# Side-chain edits in a minibinder against PCI domain-containing protein 2

The target is the PCI domain of PCI domain-containing protein 2 from Xenopus laevis.

Target sequence: VTFKYYVGRKSMFDSDFKKAEEYLSFAFEHCHRSSQKNKRMILIYLLPVKMLLGHMPTIHLLKKYDLMQFAEVTKAVSEGNLLLLTEALTKHETFFIRCGIFLILEKLKIISYRNLFKKVYLLLKTHQLSLDAFLVALKFMEVGDVDIDEVQCIIANLIYMGHIKGYISHQHQKLVVSKQNP

Starting binder sequence: MKFSEEAKKVFIILLVWALENNGKPFSQRKKDELANMILDYLNSGKAESPDHAVRDLRRILRDFIERN

Folding the sequences together gives this model.
Amino acid sequence: VTFKYYVGRKSMFDSDFKKAEEYLSFAFEHCHRSSQKNKRMILIYLLPVKMLLGHMPTIHLLKKYDLMQFAEVTKAVSEGNLLLLTEALTKHETFFIRCGIFLILEKLKIISYRNLFKKVYLLLKTHQLSLDAFLVALKFMEVGDVDIDEVQCIIANLIYMGHIKGYISHQHQKLVVSKQNP
Amino acid sequence: MKFSEEAKKVFIILLVWALENNGKPFSQRKKDELANMILDYLNSGKAESPDHAVRDLRRILRDFIERN
């Protein structure tokens, strides 16, 4: 359990999130049931890893282990609400920094962008989307001083990382999304 | 300035969603009324930037909720 926990943490900081999830899940599942503190310590690192892989914790789990610091983060990521995510990370910054997971949680911005843009895609019901539609969505969510070039960079990164199946038509300023796996 | 048809739809969808989550129930007629007000504003060309449009549309939403 202890070995798996430390290997899992190391894998998380090396950005090997699948290996980190495997090792930390093993440690959590095999930790003695009466050791609530130890299970909580494992979960502090397992939750960010699972969120980066797209798996959100339940409120029940967070309450059980006194980890409600993650509740607002979970909500923000699920809704694609970048302002709420920034607020949640700032509100609990001391806790996240002390645990050494603040920078890992910042990576959730990418998932939040993907979730916001997926909502835009689903609501517009088209496979060719003008880039200014994404800009408007970011502006409405008060993501700060974003412009169309930054939108292109965000979308390009999401395509590169495999979160969006499609391509950018720079000539037409559109995102063209694959019908099979947007 | 002018917005794409997609951008106009996004504005309408997000603002109607905000109306629905305000805590008061609104009829479909009222939601359609807000959508038309938003569209009229966007087509007016009055906004100088996306940021300007967001601020004006949030004010329009607040006034709409208060009035209804």

All structures and binding outcomes here are computed predictions, not laboratory measurements.

## D to L at position 51

The starting binder serves as the first reference. In its third helix, D51 forms a salt bridge with target K139 but also lies near the like-charged target D145. Changing D to L is predicted to weaken binding.

The model cannot place this design reliably on the target. Leucine removes both the attraction and the repulsion, so the salt bridge probably matters more than the nearby negative charge. D51 stays.

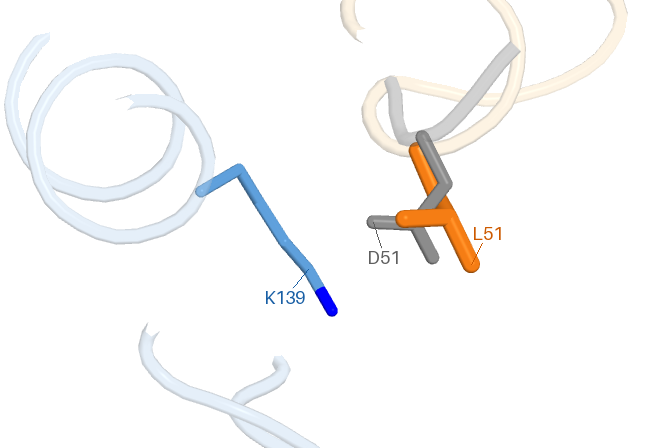
D to L at position 51 beside target K139, with the old side chain gray, the new one orange and target residues blue. The close-ups each come from a single predicted structure, whose polar contacts are dashed; a bond that most other predictions lack is treated as absent in the text.

## V to Y at position 54

One turn along the same helix, binder V54 rests against target K139 and F140. With Y in its place, the design underperforms in silico.

No dependable bound arrangement emerges. A plausible reason is that the large, rigid ring does not fit where the compact valine sits.

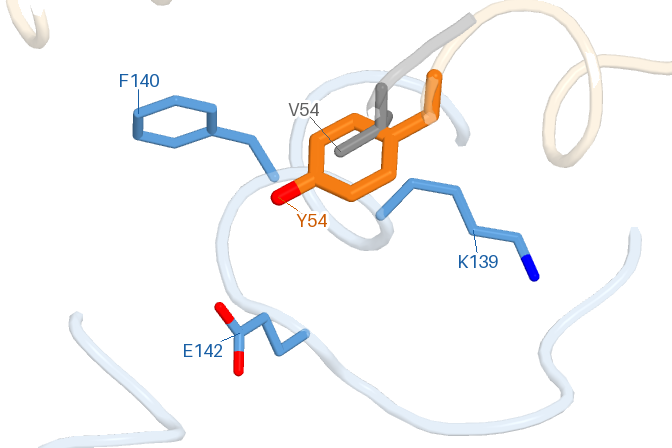
V to Y at position 54, with target K139, F140 and E142.

## A to H at position 7

A7, in the binder's first helix, lies against target D132. Predicted affinity decreases when it becomes H.

The binder's placement is now uncertain, leaving no new contacts to interpret. Alanine offers only a methyl group, and an imidazole ring may hold the two helices too far apart.

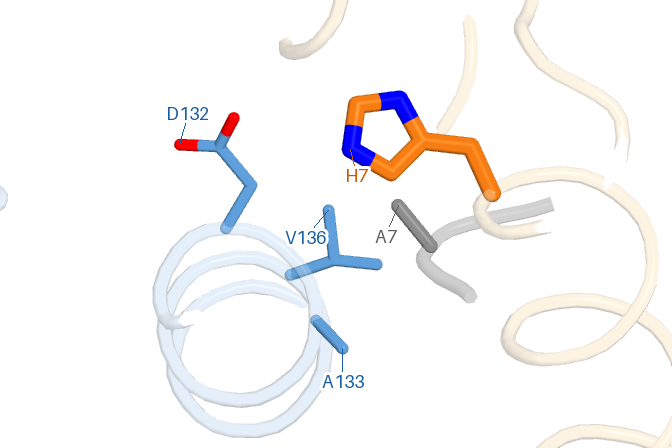
A to H at position 7, with target D132, A133 and V136.

## E to Q at position 6

Binder E6, also in the first helix, touches target L124 and S130 and forms a salt bridge with target K174. The design with Q here outperforms the reference in silico.

Q6 gives up the salt bridge but keeps the other contacts, adds target L129, and hydrogen bonds to the backbone of target Q128 and S130. Elsewhere, binder V54 loses contact with target F140. An amide can both donate and accept hydrogen bonds, which probably suits this target strand better than a carboxylate that only accepts them. This design becomes the reference.

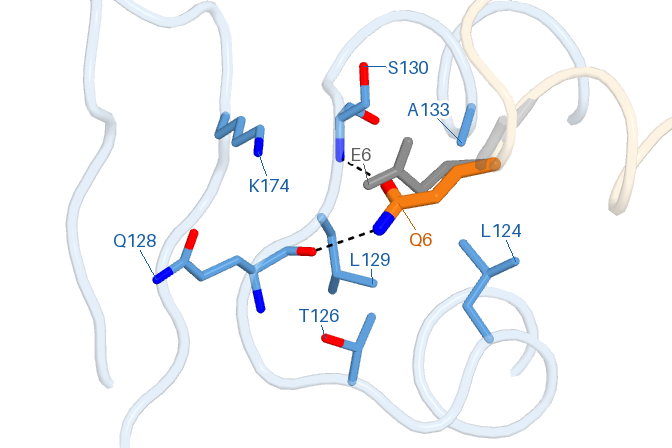
E to Q at position 6, with target L124, T126, Q128, L129, S130, A133 and K174.

## V to Q at position 54

In the new reference, binder V54 contacts only target K139. Replacing it with Q leaves predicted binding essentially unchanged.

Q54 meets the same lysine, while binder A7 gains contact with target V136 and binder P50 with target K139. Flexible glutamine can presumably adapt where tyrosine cannot, but it brings no clear benefit, and V54 stays.

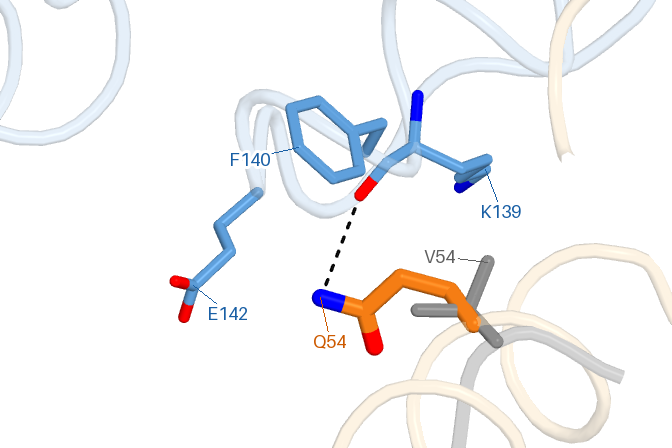
V to Q at position 54, with target K139, F140 and E142.

## R to A at position 58

R58, in the binder's third helix, leans on target F140, hydrogen bonds to its backbone and forms a salt bridge with target E142. Shortening it to A reduces predicted binding.

A58 makes no consistent contact with the target. Binder Q6 gains a hydrogen bond to target S130, and binder F3 loses contact with target V136. The likely cost is the loss of a long, positive side chain that reaches both a backbone carbonyl and a carboxylate.

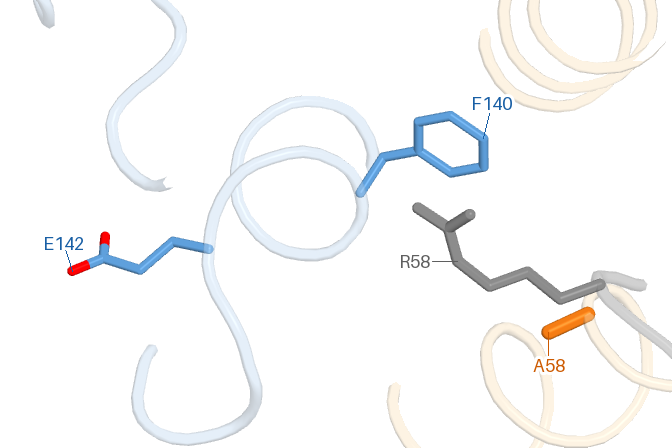
R to A at position 58, with target F140 and E142.

## V to E at position 10

V10 projects from the binder's first helix toward target L124, V136 and A137. An edit to E makes the design far inferior by the score.

The model finds no convincing way to seat the binder. Those target residues are all nonpolar, so a carboxylate among them would probably shed its water without finding a compensating partner.

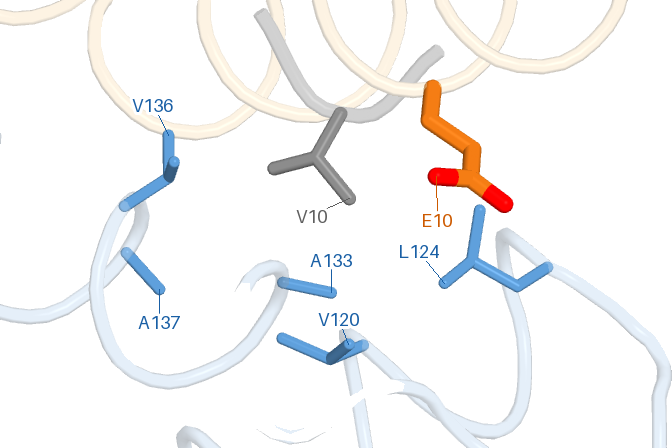
V to E at position 10, with target V120, L124, A133, V136 and A137.

## R to K at position 58

This design puts K in place of binder R58, the partner of target F140 and E142. Predicted affinity is about the same.

K58 reproduces the packing, the backbone hydrogen bond and the salt bridge. Binder V54 regains target F140, while binder P50 loses target L135. Together with the alanine result, this suggests that reach and positive charge matter more than arginine's particular shape. The reference keeps R58.

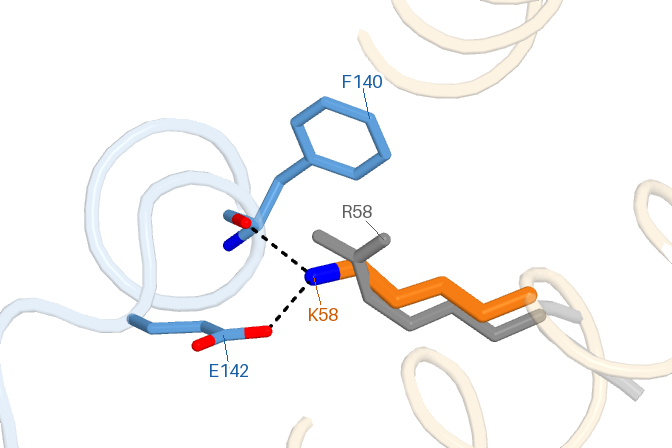
R to K at position 58, with target F140 and E142.

## L to F at position 15

L15, in the binder's first helix, sits against target F140. Exchanging it for F is predicted to strengthen binding.

F15 has the same partner, and its broad aromatic ring may fit the target's ring better. The gain comes despite lost packing between binder F3 and target V136, binder V10 and target A137, and binder R58 and target F140. The reference now carries Q6 and F15.

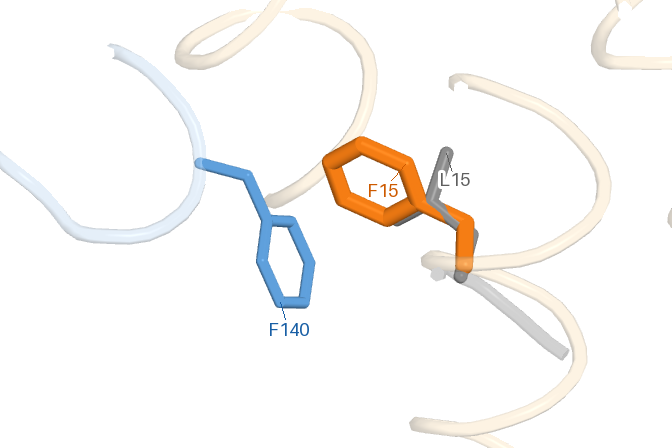
L to F at position 15, with target F140.

## K to Y at position 9

Binder K9 lies in the first helix, alongside target L124. With Y here, the design performs about as well as the reference in silico.

Y9 also touches L124. Either lysine's hydrocarbon stem or an aromatic ring seems able to cover this leucine, so the charge appears dispensable. K9 is retained.

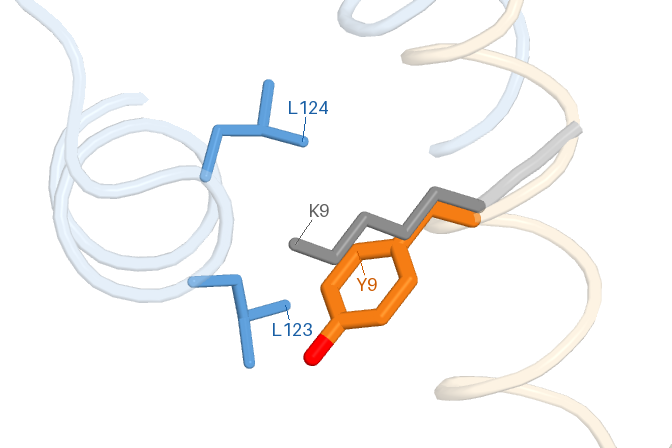
K to Y at position 9, with target L123 and L124.

## F to I at position 11

F11, in the binder's first helix, contacts target V136. Changing it to I makes no appreciable difference to predicted binding.

I11 preserves the contact, and binder F3 and A7 now reach V136 too. A nonpolar side chain seems sufficient against this valine, whether aromatic or not. The edit is not carried forward.

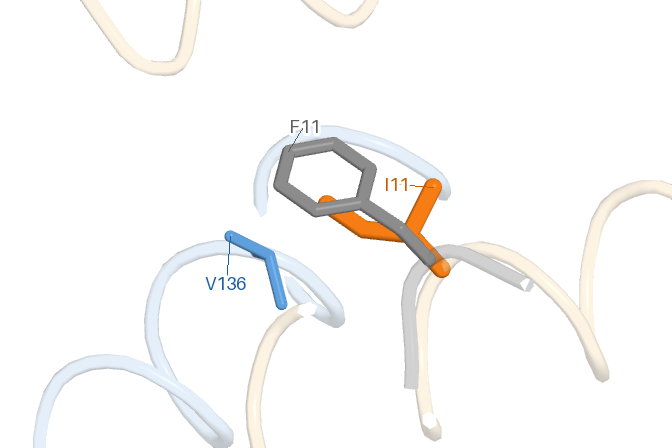
F to I at position 11, with target V136.

## A to F at position 7

Binder A7, next to target D132, becomes F in this design. Predicted affinity decreases sharply.

The modelled complex is too uncertain to read. Both histidine and the more hydrophobic phenylalanine fare poorly here, which points to lack of room as the likely problem.

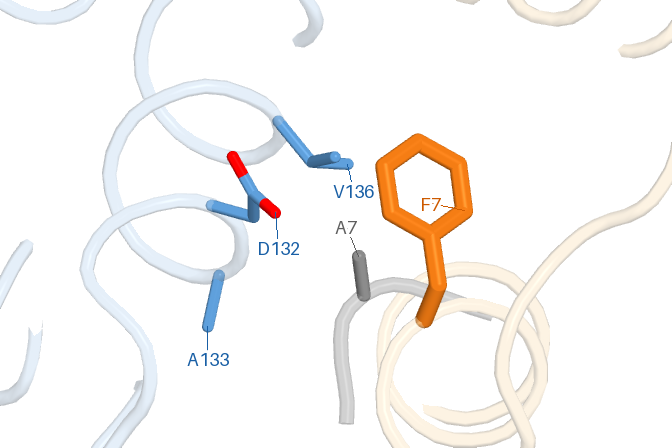
A to F at position 7, with target D132, A133 and V136.

## F to Y at position 11

Changing binder F11 to Y adds a hydroxyl to the ring that touches target V136. The design is inferior by the score.

Y11 still touches V136, so the contacts do not explain the loss. Since isoleucine is tolerated, the hydroxyl's polarity or added length may be responsible.

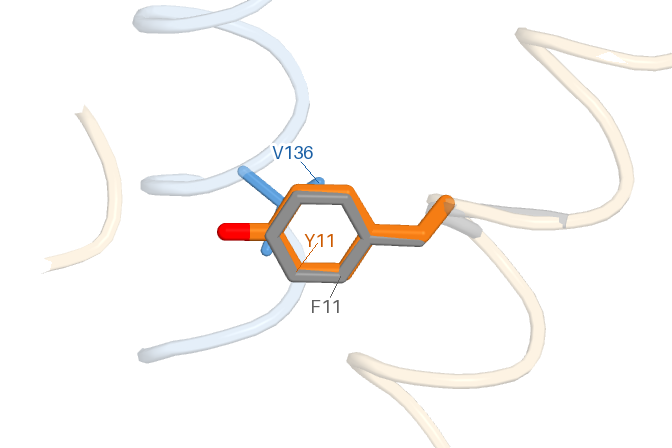
F to Y at position 11, with target V136.

## F to S at position 15

Here S replaces binder F15, which rests on target F140. Predicted binding is reduced.

S15 still reaches F140. Binder F3 and A7 gain contact with target V136 and binder V10 with target A137, while binder P50 loses target L135. Leucine, phenylalanine and serine all meet the same partner, so the extent of nonpolar contact probably matters more than its mere presence. F15 stays.

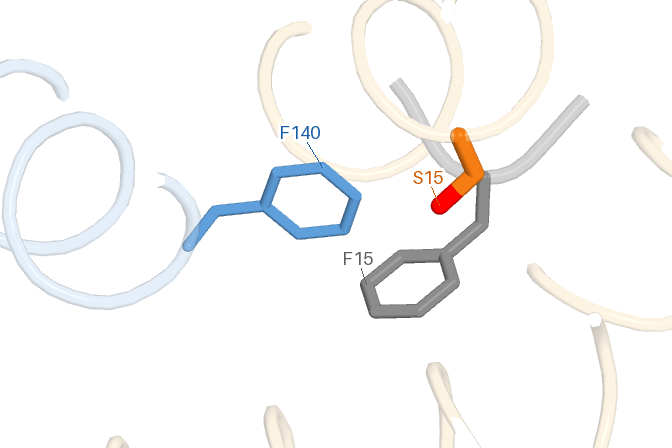
F to S at position 15, with target F140.

## F to R at position 3

F3, in the loop before the binder's first helix, only grazes target D132 in the reference. The design with R here underperforms in silico.

R3 is just as marginal a neighbour of D132 and forms no salt bridge, despite the opposite charges. The contacts leave this decline unexplained.

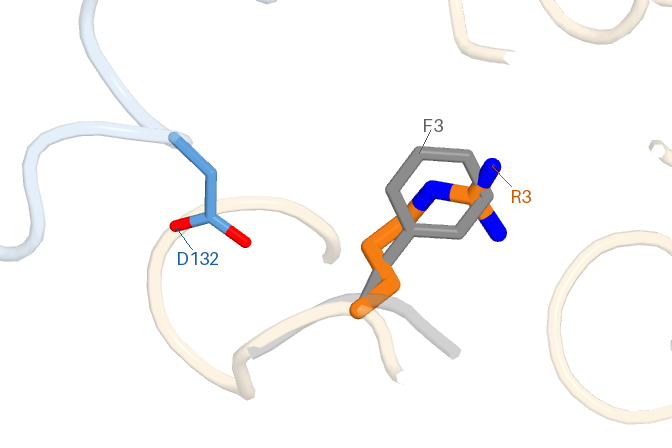
F to R at position 3, with target D132.

## A to E at position 7

This edit replaces binder A7, still against target D132, with E. It is predicted to weaken binding greatly.

Again the binder has no reliable placement. Every larger residue tried here does worse than alanine, suggesting crowding, and glutamate may add repulsion from the target's aspartate.

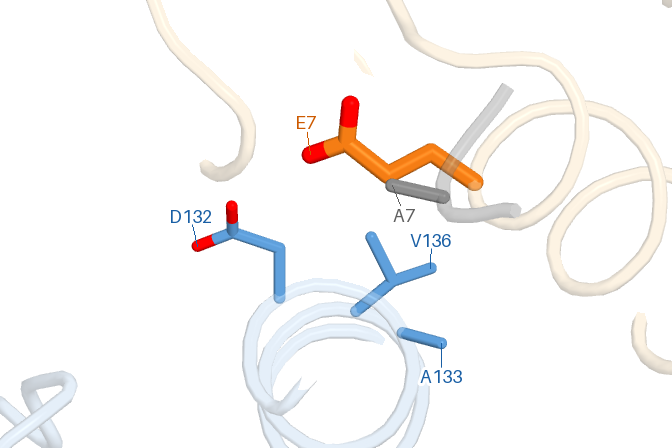
A to E at position 7, with target D132, A133 and V136.

## R to W at position 58

Binder R58 still hydrogen bonds to the backbone of target F140 and pairs with target E142. With W substituted, the design underperforms by a wide margin in silico.

The model settles on no trustworthy complex. Tryptophan lacks the charge shared by arginine and lysine, and its bulk may explain why the penalty is larger than for alanine.

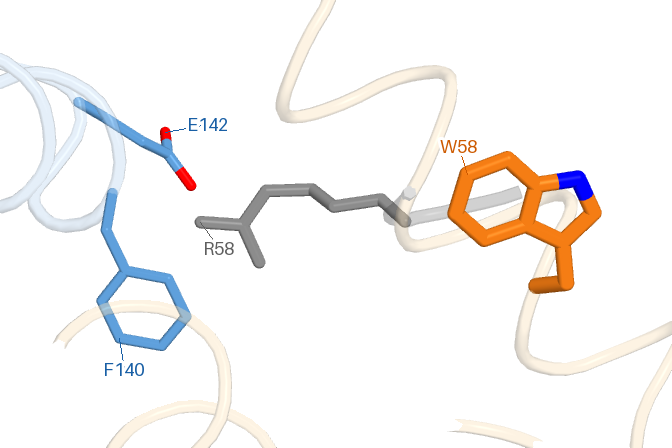
R to W at position 58, with the variant laid onto the reference's pose beside target F140 and E142.

## I to G at position 13

I13, in the binder's first helix, presses against target L123. An edit to G removes the side chain altogether, and predicted affinity increases.

G13 hardly reaches L123, but binder L14 now contacts target K119 and L123, and binder V10 gains target V120. Binder S4 loses its backbone hydrogen bond to target D132, binder A7 loses contact with that residue, and binder P50 loses target L135. Glycine usually destabilizes helices, but removing the isoleucine may let its neighbours settle closer to the target. This design becomes the reference.

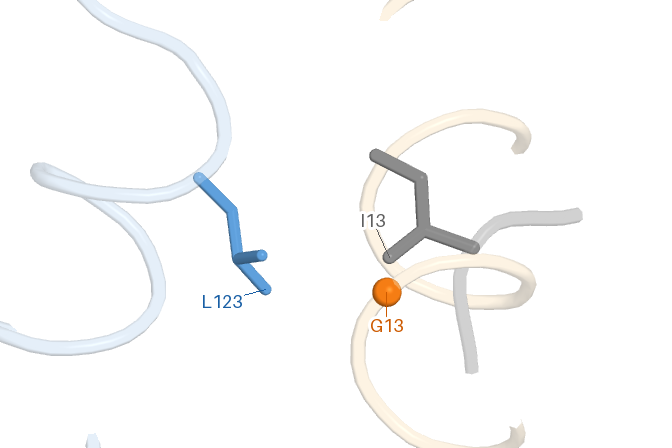
I to G at position 13, with target L123.

## The best design and what the target favors

The best design carries E to Q at position 6, I to G at position 13 and L to F at position 15. It is far superior to the start by the score, and its interface is predicted with confidence.

Final binder sequence: MKFSEQAKKVFIGLFVWALENNGKPFSQRKKDELANMILDYLNSGKAESPDHAVRDLRRILRDFIERN

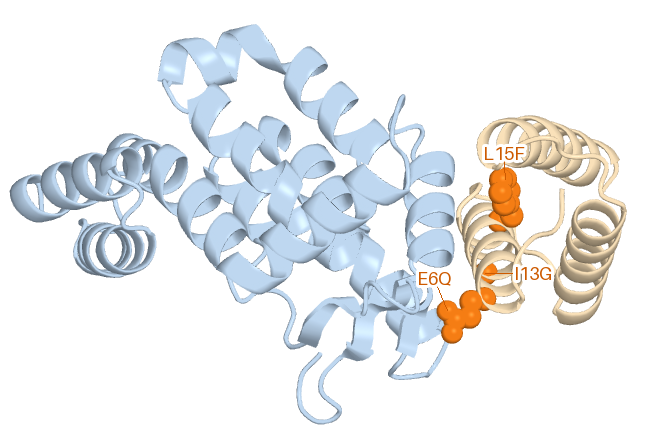
The whole final complex, with the target pale blue, the binder pale orange and side chains that differ from the start as orange spheres.

The predictions favor a nonpolar face on the binder's first helix. Binder V10 sits among target V120, L124, A133, V136 and A137, while binder L14 spans target K119, L123, A137 and F140. Target F140 also meets binder F15, where an aromatic ring does best, and the unedited binder W17, which reaches target E79 as well. Binder position 11 accepts F or I, and position 9 accepts K or Y. Small residues are favored at positions 7 and 13, alanine and glycine respectively.

Around this face, the predictions favor matched polar groups: an amide at binder position 6 for the backbone of target Q128 and S130, an acid at 51 for target K139, and a long, positive side chain at 58 for target E142 and the F140 backbone. Binder S4 adds a hydrogen bond to target D132, though no edit tests it.

In the binder, they disfavor enlarging position 7, burying an acid at 10, placing tyrosine at 11 or 54, shrinking 15 to serine, putting arginine at 3, and removing the charge at 51 or 58.